# Editing a minibinder against a Chloroflexota ester cyclase

The target was an ester cyclase from a Chloroflexota bacterium, possibly a single domain of the protein.

Target sequence: MTSAYRDSVERITKMFSTGDTSTAAAVLAPNYLDHQGLGEPVQGSGGFEDVVAAARRSYDELAVRIVDAVAEGDKIAVRLRWNGRRGGKAVVRETIDLLRLENGKVVEHWGSHLWTSEESAGGAPSQG

Starting binder: SVVYIEEVKSPDQVDNLSDKQLMDLLFQYNMDEDPDEMSENQRKIKKKVIKKANKRRRKKRKR

A model of the two together, with the target as the first chain:
Amino acid sequence: MTSAYRDSVERITKMFSTGDTSTAAAVLAPNYLDHQGLGEPVQGSGGFEDVVAAARRSYDELAVRIVDAVAEGDKIAVRLRWNGRRGGKAVVRETIDLLRLENGKVVEHWGSHLWTSEESAGGAPSQG
Amino acid sequence: SVVYIEEVKSPDQVDNLSDKQLMDLLFQYNMDEDPDEMSENQRKIKKKVIKKANKRRRKKRKR
């Protein structure tokens, strides 16, 4: 696993966890495309900053960390754990995210929410 | 202020949402929505949010 790729993802998760996006342009390329959206892709480091702000407006006490990582070629796939609060309730989510890097910066992102047994762990078993 | 997906009860309410509020809803749809359990009304609202968000992004690009 390439430690530089993991470091780039660590910096991304830190921006979500702290709200400090001052280094976004050092981590994400000017031509960054985020395909994780509903609708047209979010673009650039400025677009990334908008996503961070939206996440932190939606969830209080947001913290994101890498749970698992696999890298090959110009890509890293990560499983992320998102912890926060929404409407006074603790929320735990996991996502799977694929990032493509070019010249030391993140240029593309695809992701999906993982519906896991942990999200149902408040007392109900997961189905399926 | 932030708007949550459960606070939007009709497609008409989407017309008054700001760019930030549209983005907040898109993020929440990605993270909180179970697509298998959406009502027809919720699907209409989501579709309108997506449509309006795309329109706002196109206007920004024309500058």

All structures and binding effects here were computed, so experiments might tell a different story.

## Round 1: Gln28Val and Ile50Leu

Gln28, in the binder's second helix, hydrogen-bonded to target Ser58 and Arg86, while Ile50, in the third, rested on target Leu38. Editing both left predicted binding about the same, and the starting design remained the running best. Val28 lay against the target's Tyr59 and Arg86, and Leu50 only grazed the loop around Leu38. Nonpolar contact may have made up for the lost hydrogen bonds.

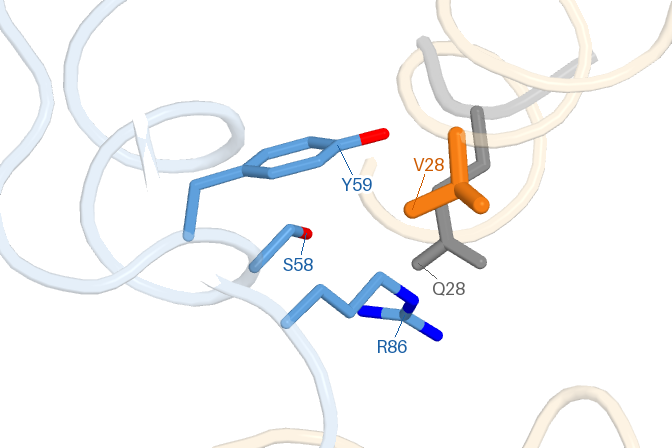
Gln28Val beside target Ser58, Tyr59 and Arg86, with the old side chain gray, the new one orange and target residues blue. The close-ups each come from a single predicted structure, whose polar contacts are dashed; the text goes by what most predictions agree on, which may be fewer bonds.

## Round 2: Gln42Asp

Binder Gln42, in the third helix, had no lasting contact with the target. Aspartate made no real difference to predicted binding and was not kept. It stayed clear of the target too, which probably explains why the added charge mattered so little.

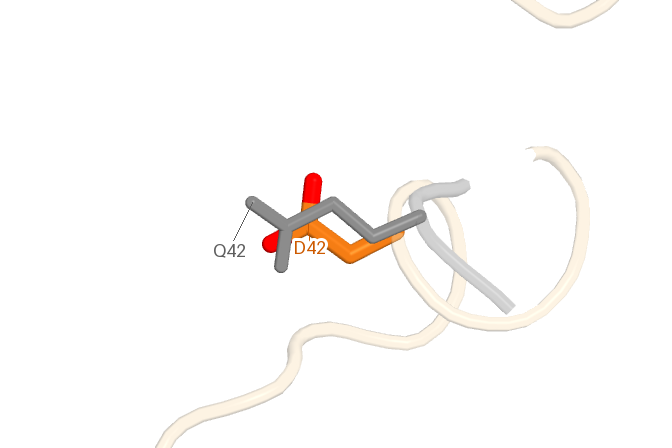
Gln42Asp, with no target residue near enough to draw.

## Round 3: Asp24Pro and Ile50Leu

Asp24, in the binder's second helix, formed a salt bridge with target Arg57, and Ile50 touched target Leu38. The double variant was a poorer predicted binder and was dropped. Pro24 still met that arginine and made a backbone hydrogen bond to target Ser58, while Leu50 moved onto target Gly39. Proline carries no charge and tends to strain helices, making it the likelier culprit, though it was not tested alone.

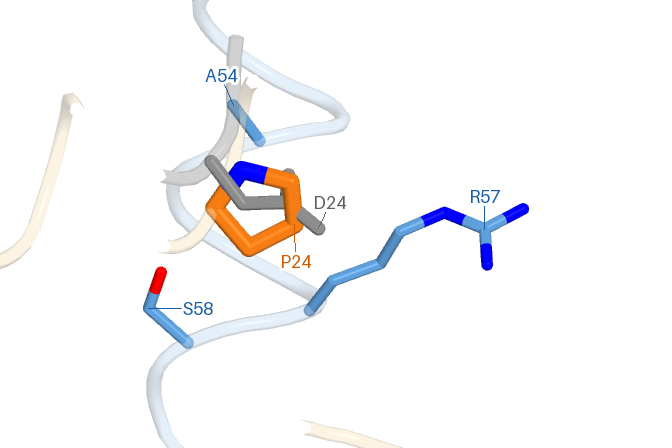
Asp24Pro with target Ala54, Arg57 and Ser58.

## Round 4: Met31Ser

Met31, in the binder's second helix, nestled against target Trp82, Arg93 and Thr95, with backbone hydrogen bonds to Arg93 and His113. With serine there, the design scored far below the running best. No reliable binding arrangement emerged, suggesting that a small polar group could not replace a long, nonpolar anchor.

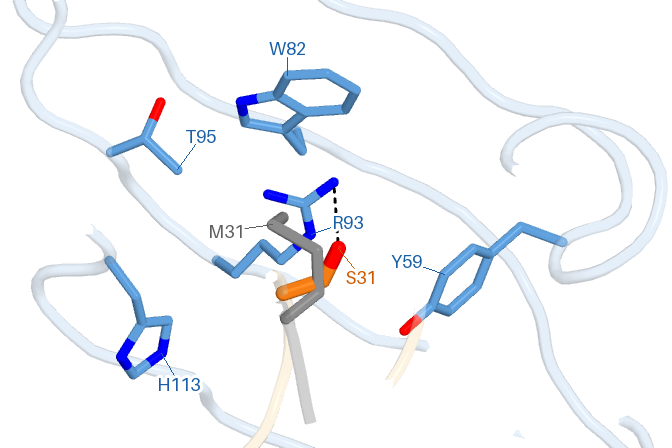
Met31Ser with target Tyr59, Trp82, Arg93, Thr95 and His113.

## Round 5: Met31Glu

Glutamate next replaced the binder methionine that reached target Trp82, Arg93 and Thr95. This was predicted to weaken binding greatly and was discarded. Glu31 gained a salt bridge with target Arg86 and a hydrogen bond to Tyr59, but left Trp82 and Thr95. Binder Glu6 meanwhile lost its own bridge to Arg86. The edit seems to have traded nonpolar burial for an arginine that already had partners.

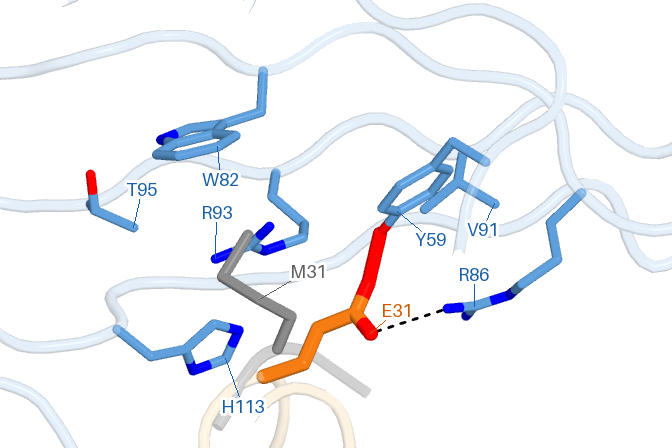
Met31Glu with target Tyr59, Trp82, Arg86, Arg93 and Thr95.

## Round 6: Asn30Tyr and Asp34Arg

Binder Asn30, in the second helix, hydrogen-bonded to the backbone of target Gln36, and Asp34, in the following loop, lay against target Trp115. The pair was predicted to destabilize the complex and was set aside. Tyr30 reached target Gln36, Thr95 and Gly111 and hydrogen-bonded to Asp97 and Ser112. Arg34 found no partner, however, and binder Gln28 lost its bond to target Arg86. The new contacts apparently did not repay the losses, and either edit could have been responsible.

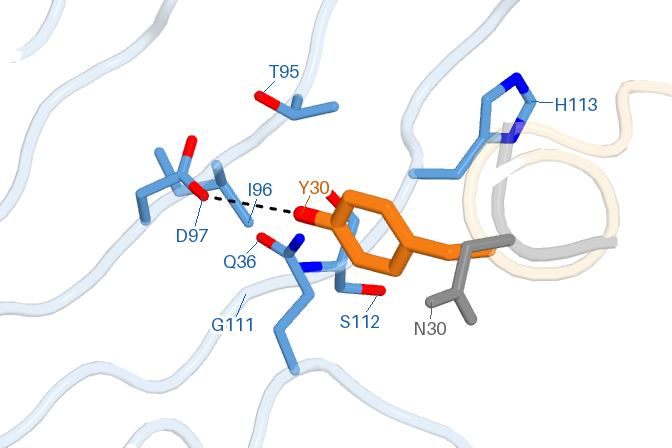
Asn30Tyr with target Gln36, Thr95, Asp97, Gly111 and Ser112.

## Round 7: Tyr4Ala and Asn30Leu

Tyr4, in the binder's N-terminal loop, leaned on target Ser58 and Arg86, while Asn30 bonded to the target's Gln36 backbone. The result was a much poorer predicted binder, and neither edit was kept. Ala4 fell short of the target, Leu30 touched target Leu38, and the binder settled differently, losing its Glu6 salt bridge. Removing a ring and a hydrogen bond together may have loosened its register.

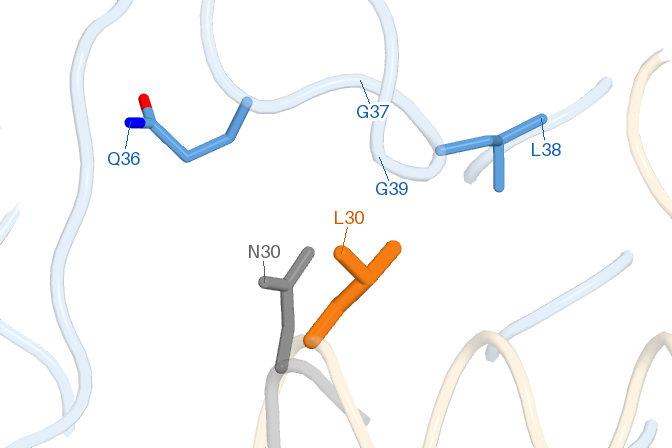
Asn30Leu with target Gln36, Gly37, Leu38 and Gly39.

## Round 8: Asp34Trp

Here the binder's loop residue Asp34, which touched target Trp115, was changed alone. Tryptophan scored level with the running best and was not adopted. The new ring made no persistent target contact, so the original contact with Trp115 was probably dispensable.

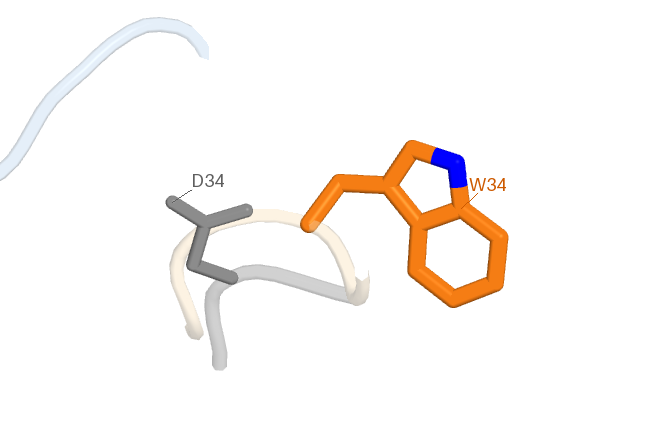
Asp34Trp, with the old binder overlaid on the new pose and no target residue close enough to show.

## Round 9: Met23Arg and Phe27Leu

These residues lay a turn apart on the binder's second helix. Met23 covered target Asp50, Val51 and Ala54, and Phe27 met Ala55, Tyr59 and Trp82. Together the edits were predicted to weaken binding severely and were rejected. The binder could not be placed with confidence. Adding charge to this largely nonpolar patch and removing the ring could each have hurt, but their effects could not be separated.

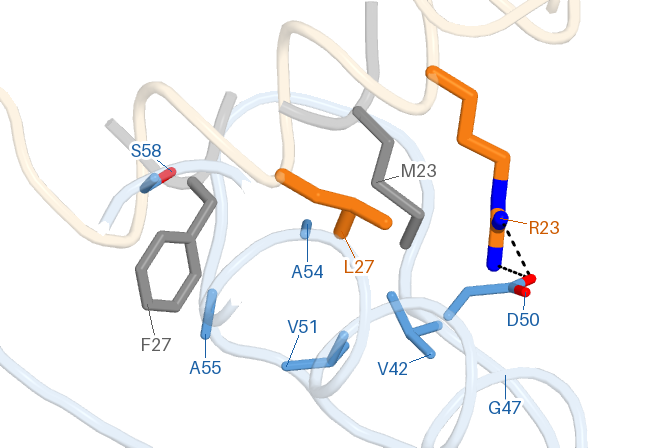
Phe27Leu and Met23Arg with target Asp50, Val51, Ala54, Ala55 and Ser58.

## Round 10: Tyr4Phe

This edit removed only the hydroxyl from binder Tyr4, which lay against target Ser58 and Arg86. Predicted binding was essentially unchanged, and tyrosine stayed. Phe4 kept both contacts, implying that the hydroxyl contributed little.

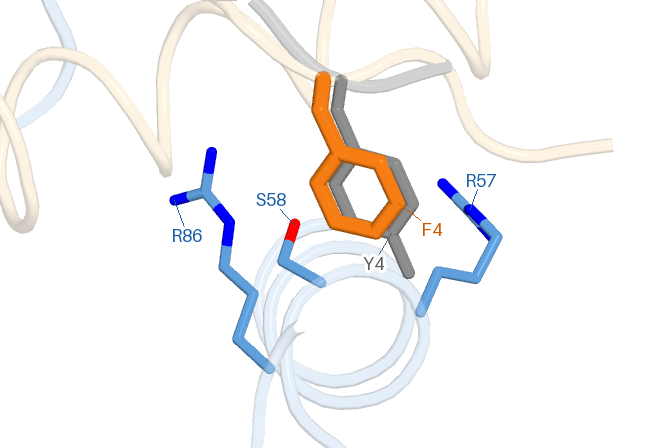
Tyr4Phe with target Arg57, Ser58 and Arg86.

## Round 11: Val2Tyr and Asn30Ile

Val2, near the binder's N-terminus, touched target Arg57, and Asn30 held the target's Gln36 backbone. The variant scored below the running best. Tyr2 hydrogen-bonded to target Arg86, and Ile30 met Leu38. The binder repositioned, with its Tyr4 and Glu6 both leaving that arginine. All three Asn30 replacements had now accompanied a decline, hinting that a small polar residue suited the site, but each came with a second edit.

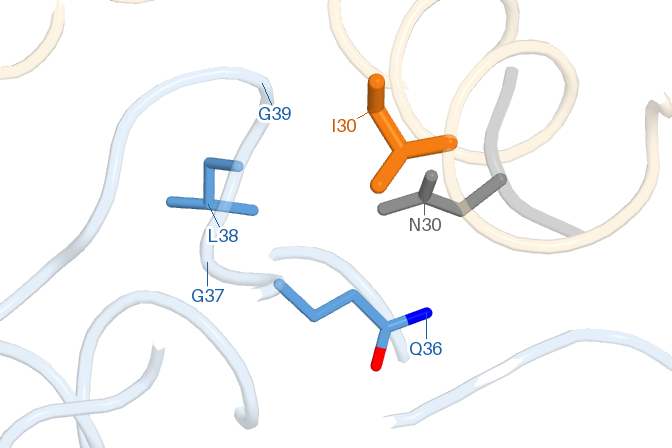
Asn30Ile with target Gln36, Gly37, Leu38 and Gly39.

## Round 12: Met31Ala

Binder Met31, seated against target Trp82, Arg93 and Thr95, was trimmed to a methyl group. This gave a poorer predicted binder, which was not kept. Ala31 merely brushed target Arg93, His113 and Thr116. The penalty was milder than with serine or glutamate, as might be expected if leaving the site unfilled was costly and adding polarity costlier still.

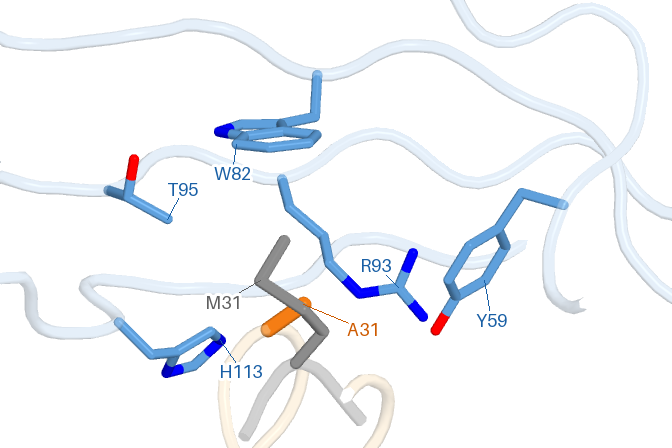
Met31Ala with target Tyr59, Trp82, Arg93, Thr95 and His113.

## Round 13: Asp24Trp

Tryptophan alone replaced binder Asp24, the salt-bridge partner of target Arg57. It was predicted to destabilize the complex markedly and was dropped. Trp24 lay across target Ala54 and Arg57, but the bridge was gone and binder Lys20 lost touch with the arginine. As with proline, contact without a negative charge seemed insufficient, and bulk may have added to the cost.

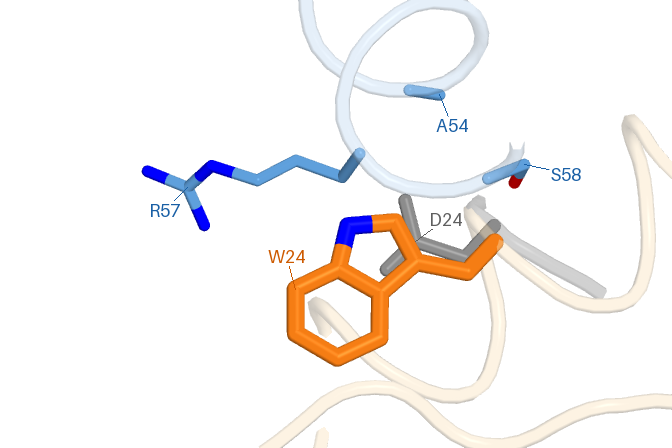
Asp24Trp with target Ala54, Arg57 and Ser58.

## Round 14: Gln28Lys

Binder Gln28, hydrogen-bonded to target Ser58 and Arg86, became lysine. The design scored far below the running best, and no dependable complex was modelled. Since valine had been tolerated in round 1, repulsion from target Arg86 was a better explanation than the missing hydrogen bonds.

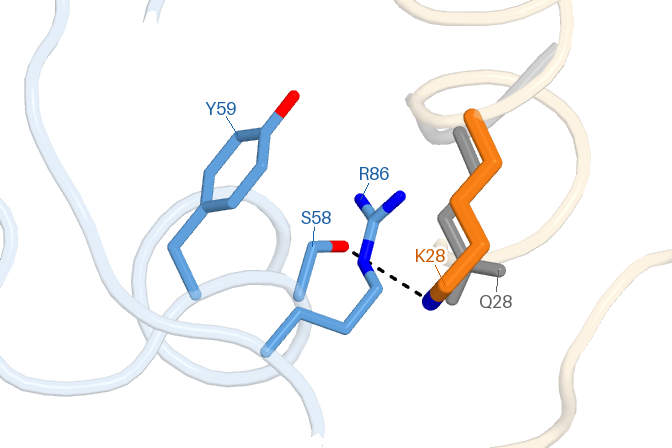
Gln28Lys with target Ser58, Tyr59 and Arg86.

## Round 15: Met31Asn and Arg58Tyr

Binder Met31 filled the site beside target Trp82, and binder Arg58, in the third helix, formed a salt bridge with target Glu40. Replacing both made a far poorer predicted binder, which was discarded. Its position on the target was uncertain. A short polar residue at 31 may have been enough, as serine was, leaving the tyrosine's share unknown.

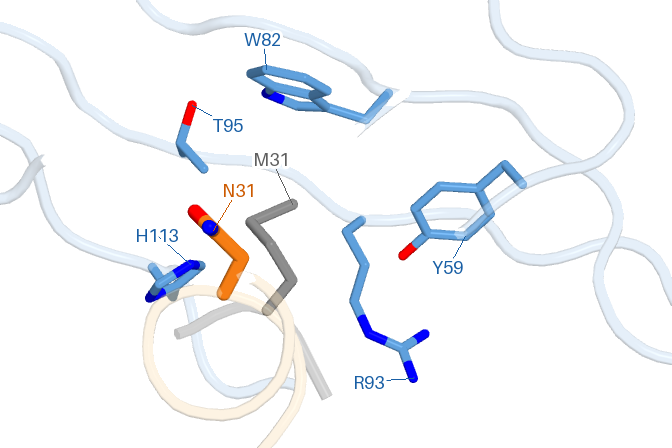
Met31Asn with target Tyr59, Trp82, Arg93, Thr95 and His113.

## Round 16: Arg61His

Arg61, in the binder's C-terminal tail, also formed a salt bridge with target Glu40. Histidine was predicted to strengthen binding, and this design became the running best. His61 had no lasting target contact. Elsewhere, binder Phe27 gained target Ala54 and Asn30 bonded to the Gly37 backbone, while other contacts lapsed. These changes did not clearly explain the gain, although thinning the tail's crowded positive charge may have helped.

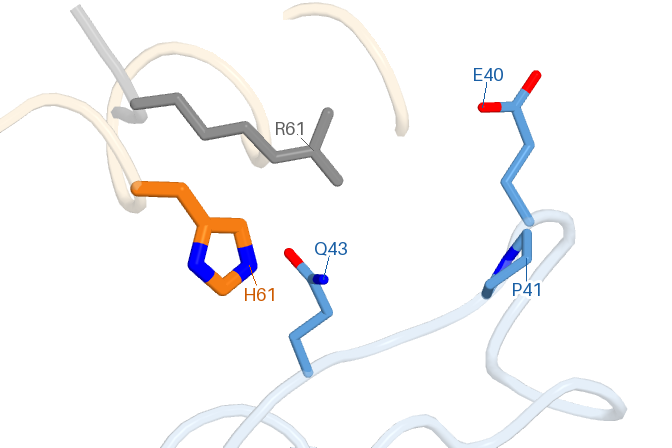
Arg61His with target Glu40, Pro41 and Gln43.

## Round 17: Asp32Phe and Lys52Leu

In the design carrying His61, Asp32 of the second helix hydrogen-bonded to target Tyr59 and formed salt bridges with Arg86 and Arg93. Binder Lys52, in the third helix, made no regular target contact. The pair scored above the running best, and both edits were carried forward. Phe32 settled against target Tyr59, Arg86 and Val91, while Leu52 stayed off the interface. A ring can cover nonpolar surface and lie along an arginine without the cost of dehydrating a carboxylate. That made Phe32 the more plausible contributor, though neither edit was isolated.

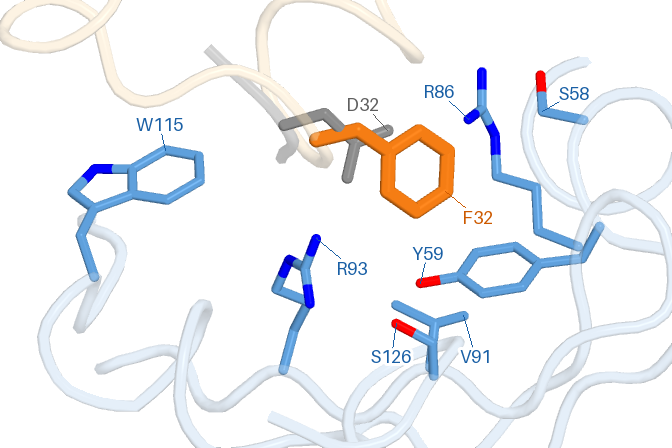
Asp32Phe with target Tyr59, Arg86, Val91 and Arg93.

## Round 18: Asp24Asn and Arg58Tyr

In the new running best, binder Asp24 still paired with target Arg57, and binder Arg58 with target Glu40. Changing both was predicted to weaken binding sharply, so neither edit was kept. Asn24 touched the arginine without a salt bridge, and Tyr58 lost hold of the target. Removing two charge pairs probably caused the decline, in unknown proportions.

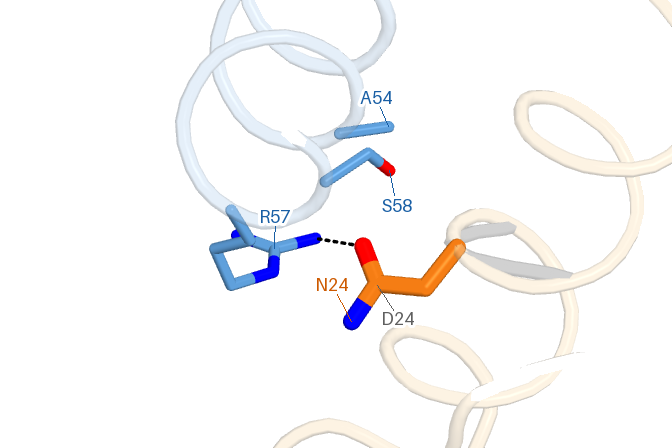
Asp24Asn with target Ala54, Arg57 and Ser58.

## The best design and what the target favors

The best design came from round 17 and carried Asp32Phe, Lys52Leu and Arg61His. It was a far better predicted binder than the start, with a confidently modelled interface.

Final binder: SVVYIEEVKSPDQVDNLSDKQLMDLLFQYNMFEDPDEMSENQRKIKKKVIKLANKRRRKKHKR

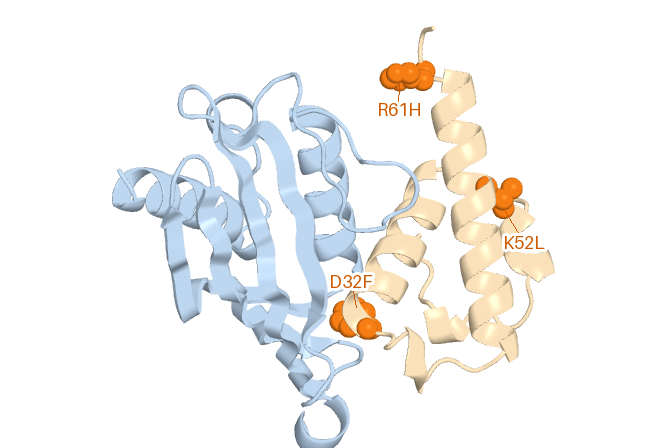
The final complex, with the target pale blue, the binder pale orange and the side chains that differ from the start as orange spheres.

The predictions favor a nonpolar core on the binder's second helix. Position 31 has the clearest need, for a long hydrophobic side chain like methionine against target Tyr59, Trp82 and Arg93. On evidence from paired edits, they also favor aromatic rings at 27, over target Ala54, Ala55 and Tyr59, and at 32, against Tyr59, Arg86 and Val91.

Around that core, they favor aspartate at binder position 24 for target Arg57 and a neutral residue at 28 beside target Arg86. Less certainly, they favor asparagine at 30 and arginine at 58, the latter paired with target Glu40. Binder positions 34 and 42 showed some latitude, and 61 did better with histidine than with its salt-bridging arginine. The changes to avoid are small or polar residues at 31, loss of the acid at 24 and positive charge at 28.